A two-helix minibinder on a nucleotidyltransferase family protein

A lysine stands out at this site, a positive charge on the rim of a mostly greasy surface. It belongs to a nucleotidyltransferase family protein from Asticcacaulis sp., and the binder facing it is a 64-residue minibinder. Each verdict on binding here is a prediction that rests on how a modelled interface rates, and the structures are computed too; nothing was measured.

Target sequence: MLTAGAVLLAAGRSRRFGADKLLADLAGRPLIDHVLDAMAAHPFDAAICVVRTDAGIAERLKGRAIIPVVNGDADSGMGSSLAAGIAALPEVDSAFVVLADMPRLPVEIFGHLAAAMTASAADIVVPCHGGVQGHPVLFARRCFPALMAVHGDTGGRDLIRSGAYSVTTVDSEDAGILFDVDTPRDLQAFRP

Starting binder sequence: DDDDEEDDDRAFDRLLRASQEYAKTSDPEARIKLFKAMRRERRKYMERVRRRNRRRRLFRRLFR

Folding the sequences together gives this model.
């Protein structure tokens, strides 16, 4: 059976938001809690969350089955957080890369992506809705060295475009795989 | 159950503190020591989470 880790990226700064976006209220609870709750419904073999050095986001992880990983180099971009997260995983066959600002992730997406990787033996599995690639993305272990070498804010997308890895897509009827919160208006547009 | 939750919270706090000290330190020799300490706390905390998850799965199976 294919084992899968999860790396939740929560160390980014909210430049457009003006405050700590992941702690902003969304439907009665912090934005990040929506993603954490979606992840709690899936039995990952290991789950970690990459956070900044301050304690704010990390406190949301207490009592959950997610391991905090502090990235002291988070300001250099998402690539450093992705590298820190992948490096912290125990031995697993694959890893989901999950974004902390996506409060509408359908719970079943994790299982659908894992099943597709098993059936196709693809190196990368990407969800799609209406022809648009979304998140989370599932990477096979052979991708991990390259994921740890990613620069800037790409979050692994360069691997998808590189041609060096086989890629399979999974169609999702749920637009939640495309929905992220970037501005305060996005909070007002949220529909559970 | 209460004692386990308190012990889990303490283990979380130890891991977070060790991780933050590592992240704040630039001295090369100190970083090596702090990295090892952080990795040890991470392994301990991961094992606590694994035990908790195993107990919860067993409980659900027995009381379905």
């Amino acid at each position: 059976m294919l084992t899968a880790g999860a790396v939740l990226l929560a160390a980014g700064r909210s430049r457009r938001f003006g405050a700590d976006k992941l702690l902003a209220d969304l439907a009665g609870r912090p934005l990040i809690d929506h993603v954490l709750d979606a992840m709690a419904a899936h039995p990952f073999d290991a789950a970690i969350c990459v956070v900044r050095t301050d304690a704010g986001i990390a406190e949301r992880l207490k009592g959950r089955a997610i391991i905090p990983v502090v990235n002291g180099d988070a300001d250099s971009g998402m690539g450093s957080s992705l590298a820190a997260g992948i490096a912290a995983l125990p031995e697993v066959d694959s890893a989901f890369v999950v974004l902390a600002d996506m409060p509408r992730l359908p719970v079943e997406i994790f299982g659908h992506l894992a099943a597709a990787m098993t059936a196709s033996a693809a190196d990368i599995v990407v969800p799609c809705h209406g022809g648009v690639q979304g998140h989370p993305v599932l990477f096979a272990r052979r991708c991990f060295p390259a994921l740890m070498a990613v620069h800037g804010d790409t979050g692994g997308r360069d691997l998808i475009r590189s041609g060096a890895y086989s890629v399979t897509t999974v169609d999702s009827e749920d637009a939640g795989i495309l929905f992220d919160v970037d501005t305060p208006r996005d909070l007002q547009a949220f529909r559970p | 159950d209460d004692d386990d939750e308190e012990d889990d919270d303490r283990a979380f706090d130890r891991l977070l503190r060790a991780s933050q000290e590592y992240a704040k330190t630039s001295d090369p020799e100190a970083r090596i020591k702090l990295f090892k300490a952080m990795r040890r706390e991470r392994r301990k905390y991961m094992e606590r989470v694994r035990r908790r998850n195993r107990r919860r799965r067993l409980f659900r199976r027995l009381f379905r």

The lysine is target K62. Around it lie target A58 and L61 on a helix, I67, P68 and V70 on a strand, and the loop residues G63, R64 and A65. Target A87 and A88 form a further small, apolar patch. In the starting model, helix 1 of the binder sets F12 against A58, L61, K62 and P68, while D13 forms a salt bridge with K62. Helix 2 places Y45, M46 and V49 near I67. Each variant below alters two binder residues and is compared with the working design, the best one so far.

The first variant carries L16R on helix 1 and R42M on helix 2. Predicted affinity falls sharply, and the working design stays as it is. Before the changes, L16 sits against target A58 and R42 against target A88. The model gives no reliable placement for either new side chain, so the contacts cannot explain the loss. A likely factor is the charge that arginine brings to an apolar spot, though R42M may share the blame.

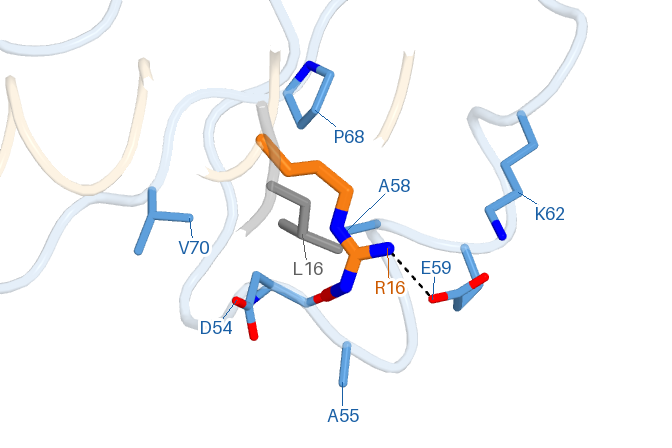
Close-up of L16R, with the old side chain gray, the new one orange and target residues in blue, including A58, K62, P68 and V70. In every panel, a dashed line is a polar contact in that particular model; the text follows the consensus of the predictions, so the two can differ.

Next come S19L on helix 1 and R52W on helix 2. This variant is less likely to bind, by the model, and is set aside. L19 keeps the contact with target V70 and adds A55, but W52 loses the hydrogen bond that R52 makes to the backbone of target R64. The binder also shifts, and Q20 gives up its hydrogen bond to the backbone of T53. The lost polar contacts may outweigh the extra greasy one; the two changes cannot be separated.

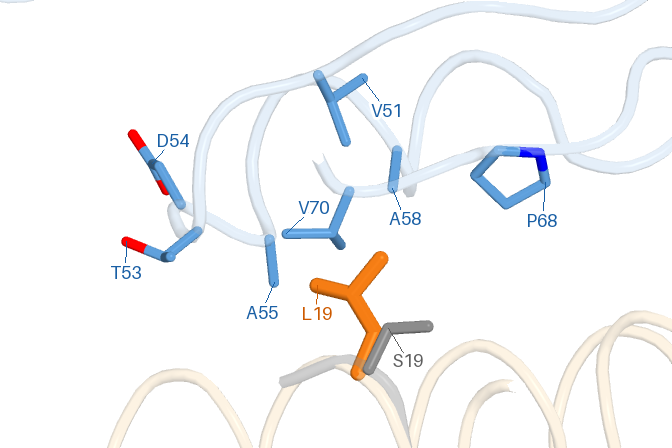
Close-up of S19L, with the old binder laid onto the new pose and target residues including T53, A55 and V70.

The third variant combines R42A and M46L, both on helix 2. Predicted affinity increases, and both changes are carried into the working design. A42 now rests on target I67 instead of A88, and L46 touches A65 as well as I67. The pose moves, bringing L15 onto I67 and L16 onto P68, while Y45 and V49 let go of I67. Small and greasy side chains plausibly suit this apolar strand, but the gain belongs to the pair.

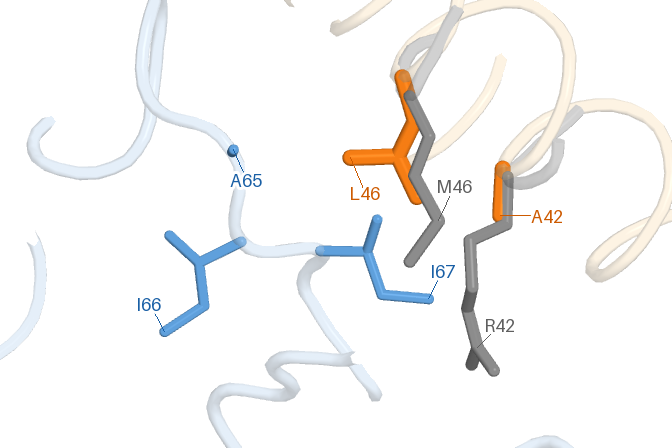
Close-up of M46L and R42A, with the old binder laid onto the new pose and target residues A65, I66 and I67.

D2A and Q20R, both on helix 1, follow. The prediction hardly moves, and the working design is kept. D2 has no lasting contact with the target before or after. Q20 hydrogen-bonds to the backbone of target T53, and R20 does the same, which probably accounts for the level result.

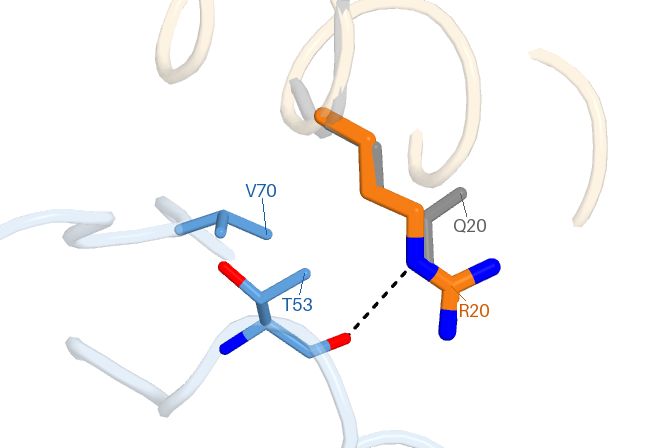
Close-up of Q20R, with target residues T53 and V70.

Helix 1 changes twice again with L16A and Q20L. The model expects weaker binding, so neither change is kept. L16 lies against target A58 and P68; the much smaller A16 only grazes P68. L20 trades the hydrogen bond to T53 for greasy contact with T53 and V70, and S19 loses its touch on V70. Lost bulk at position 16 is a reasonable suspect, but Q20L is not cleared.

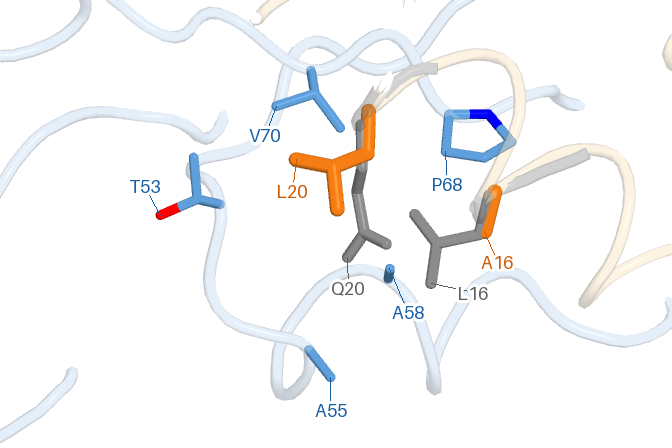
Close-up of L16A and Q20L, with target residues including T53, A58, P68 and V70.

In the next variant, F12K alters helix 1 and V49T alters helix 2. It is far less likely to bind, by the model, and the working design stands. F12 covers target A58, L61, K62 and P68, and V49 nestles against G63, R64 and A65. Neither replacement is placed with confidence. Lysine would put a second positive charge beside K62 and remove an aromatic ring from a greasy patch, which may explain much of the drop.

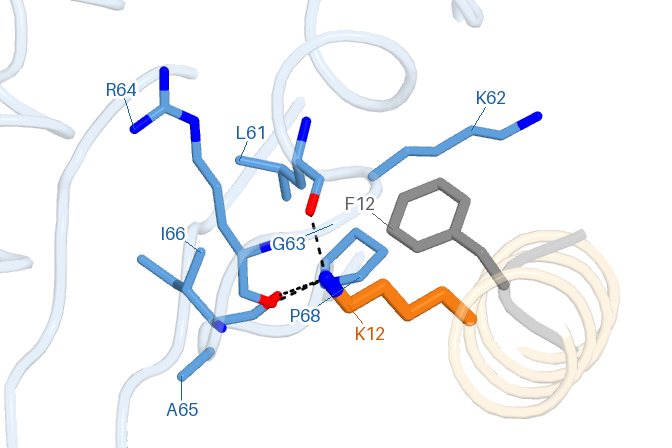
Close-up of F12K, with target residues including L61, K62, A65 and P68.

R39K and V49E both fall on helix 2. Predicted affinity drops steeply, and the pair is discarded. K39 exchanges R39's contact with target P90 for A88 and a hydrogen bond to the backbone of L89, so that end looks well served. E49 keeps R64 and A65 but loses G63, and Y45 loses its hydrogen bonds to the backbone of L61 and G63. A charge where valine sat among small residues may be the problem, even with R64 nearby.

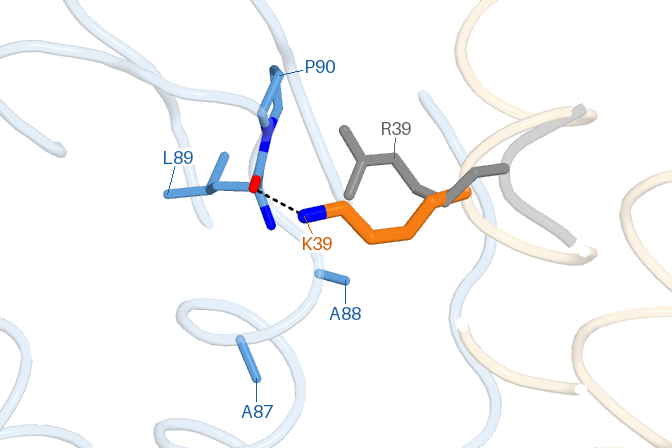
Close-up of R39K, with target residues A87, A88, L89 and P90.

F35M and L46N, again on helix 2, leave the prediction about level, and the working design is unchanged. M35 stays on target A88 as F35 did, and N46 still touches A65 and I67. Elsewhere L15 loses I67 and P68, while R39 gains hydrogen bonds to the backbone of A87 and L89. These gains and losses may offset one another.

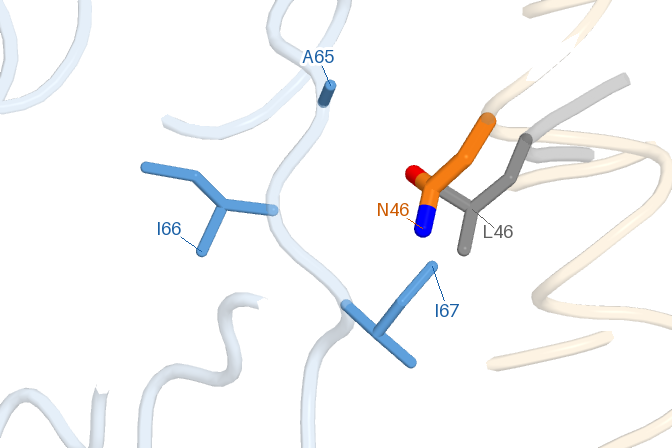
Close-up of L46N, with target residues A65, I66 and I67.

With D9A on helix 1 and R43K on helix 2, predicted affinity stays much the same, and neither change is adopted. D9 makes only marginal contact with target K62, and A9 makes none that lasts. Position 43 does not engage the target in either form. With so little contact at stake, a flat result is unsurprising.

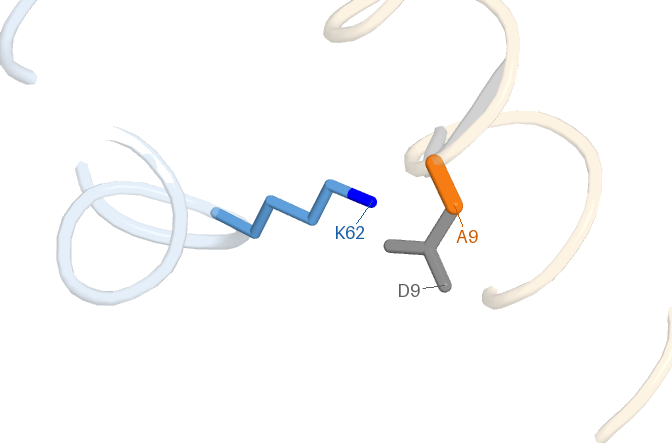
Close-up of D9A, with target residue K62.

L16P on helix 1 is then paired with A42Q on helix 2. The predicted loss is large, and the working design holds. P16 keeps target P68 but loses A58, while Q42 remains on I67. S19 and A23 also lose their contacts with V70. Proline fits poorly within a helix, so L16P may well disturb this face of the binder, though A42Q could contribute.

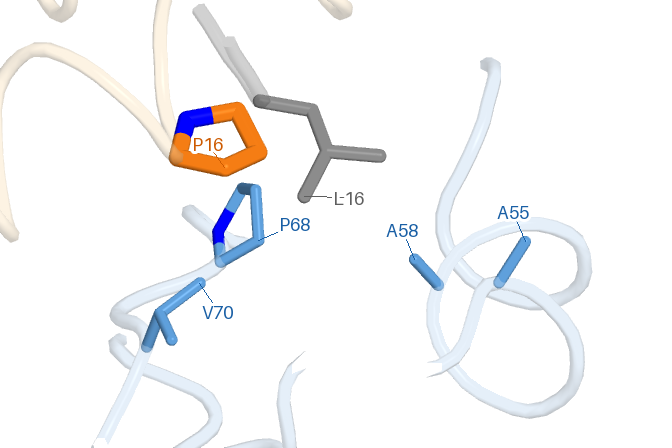
Close-up of L16P, with target residues A55, A58, P68 and V70.

R39Q and R50Y, both on helix 2, make no real difference to the prediction, and the working design carries on. Q39 gives up the contact R39 has with target P90. Y50 settles against A65, where R50 had only brushed target D45. The new aromatic contact may make up for the lost one.

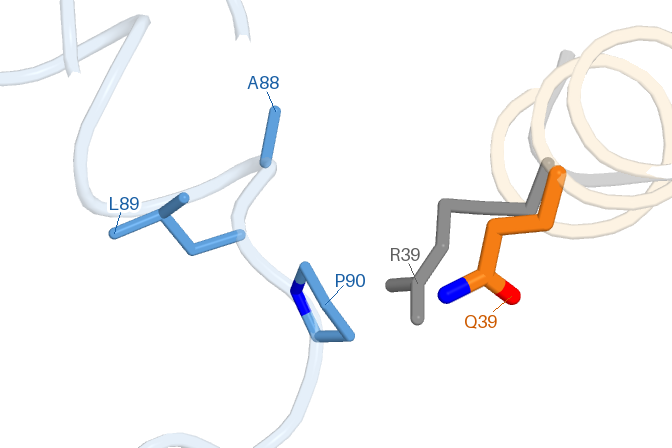
Close-up of R39Q, with target residues A88, L89 and P90.

One change per helix comes next, F12V and Y45Q. Predicted affinity collapses, and both are dropped. F12 spans target A58, L61, K62 and P68, and Y45 hydrogen-bonds to the backbone of L61, G63 and R64. The model cannot place either replacement reliably. Valine is too small to cover what phenylalanine covers, a likely part of the loss, but Y45Q may matter as much.

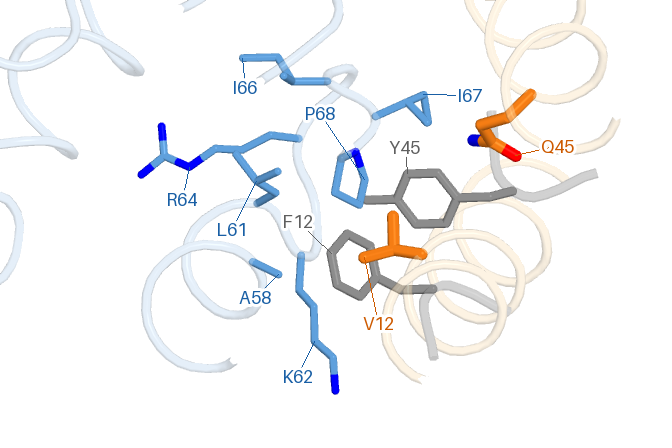
Close-up of F12V and Y45Q, with target residues including A58, L61, K62, R64 and P68.

D8V and A23D lie towards opposite ends of helix 1. This variant is more likely to bind, by the model, and both changes join the working design. V8 makes only slight contact with target G63. D23 keeps A23's hold on V70, reaches N71 and hydrogen-bonds to the backbone of G72. That new polar contact is the more obvious source of the gain, although D8V was never tested apart from it.

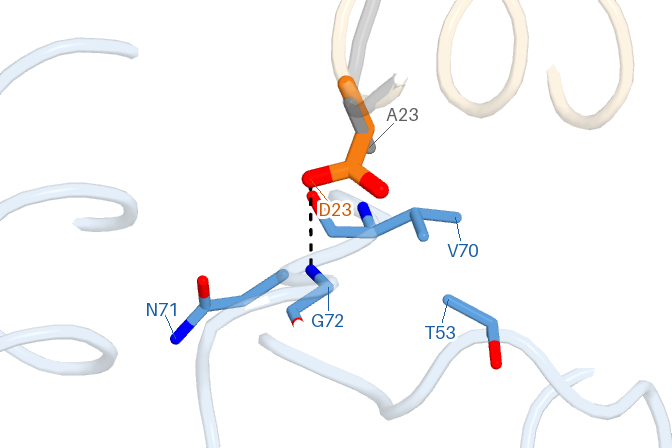
Close-up of A23D, with target residues T53, V70, N71 and G72.

Y45W and R52N then alter helix 2. The model predicts much weaker binding, and the working design remains. W45 stays against target R64 and I67 and adds I66, but it loses Y45's hydrogen bonds to the backbone of G63 and R64. N52 likewise loses R52's hydrogen bond to the backbone of G63. Greasy contact seems a poor substitute for these polar ones, whichever change costs more.

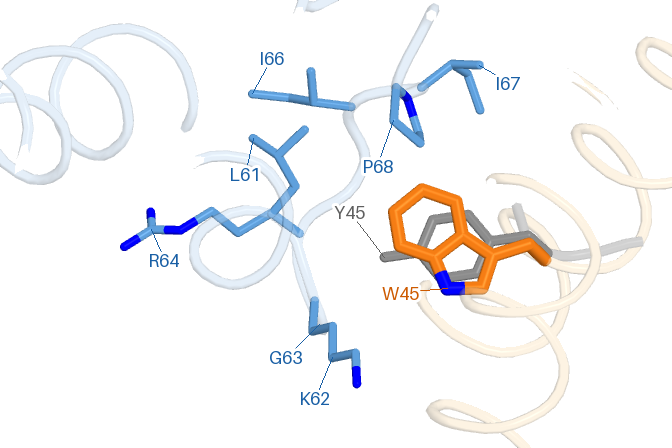
Close-up of Y45W, with target residues including L61, G63, R64 and I67.

D9S and Q20R, both on helix 1, bring predicted affinity out about even, so neither is carried forward. D9 rests against target K62, and S9 hydrogen-bonds to it instead. R20 hydrogen-bonds to the backbone of T53 and touches V70, both of which Q20 had only skimmed. The modest new contacts do not register in the prediction.

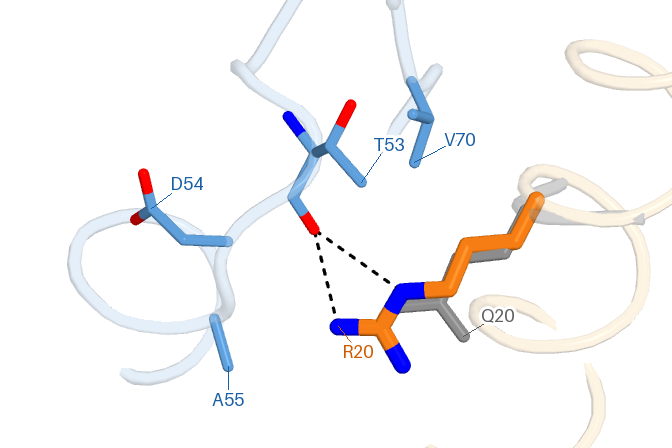
Close-up of Q20R, with target residues T53, D54, A55 and V70.

The best design overall is therefore the one with R42A, M46L, D8V and A23D, predicted to bind better than the starting design.

Final binder sequence: DDDDEEDVDRAFDRLLRASQEYDKTSDPEARIKLFKAMRREARKYLERVRRRNRRRRLFRRLFR

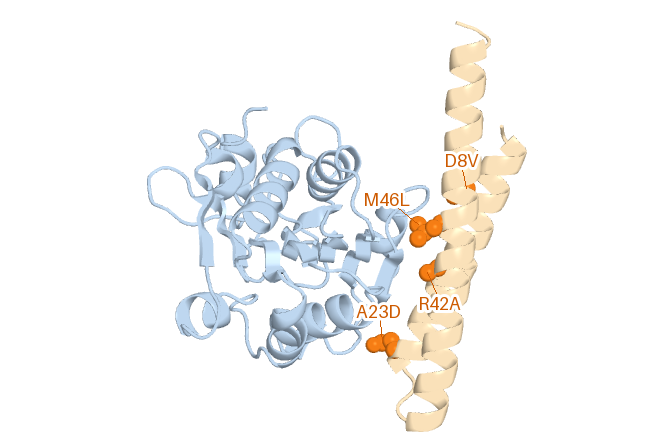
The whole final complex, with the target pale blue, the binder pale orange, and the side chains that differ from the start shown as orange spheres.

What does this target want from a binder? On helix 1, the predictions favor a large aromatic at position 12, over target A58, L61, K62 and P68; lysine and valine there both came with steep losses. They favor leucine at 16, against A58 and P68, since arginine, alanine and proline all sat in weaker variants. Each of those changes had a partner, so the evidence is consistent rather than clean. An acid at 23 looks useful for reaching N71 and the backbone of G72. D13 keeps its salt bridge with K62 but was never varied, while D9 appears replaceable.

On helix 2, the predictions favor tyrosine at 45, which combines an aromatic ring with hydrogen bonds to the backbone of G63 and R64; neither glutamine nor tryptophan held up. They favor valine at 49, beside A65, over threonine or glutamate, and arginine at 52, whose hydrogen bond to the target backbone is missing in both weaker variants that changed it. Alanine at 42 and leucine at 46 suit I67, though asparagine at 46 was tolerated. Positions 20, 35 and 39 accept some substitutions. The main things to avoid are charge or lost bulk against the A58 and P68 patch, and trading hydrogen bonds to the target's backbone for greasy contact alone.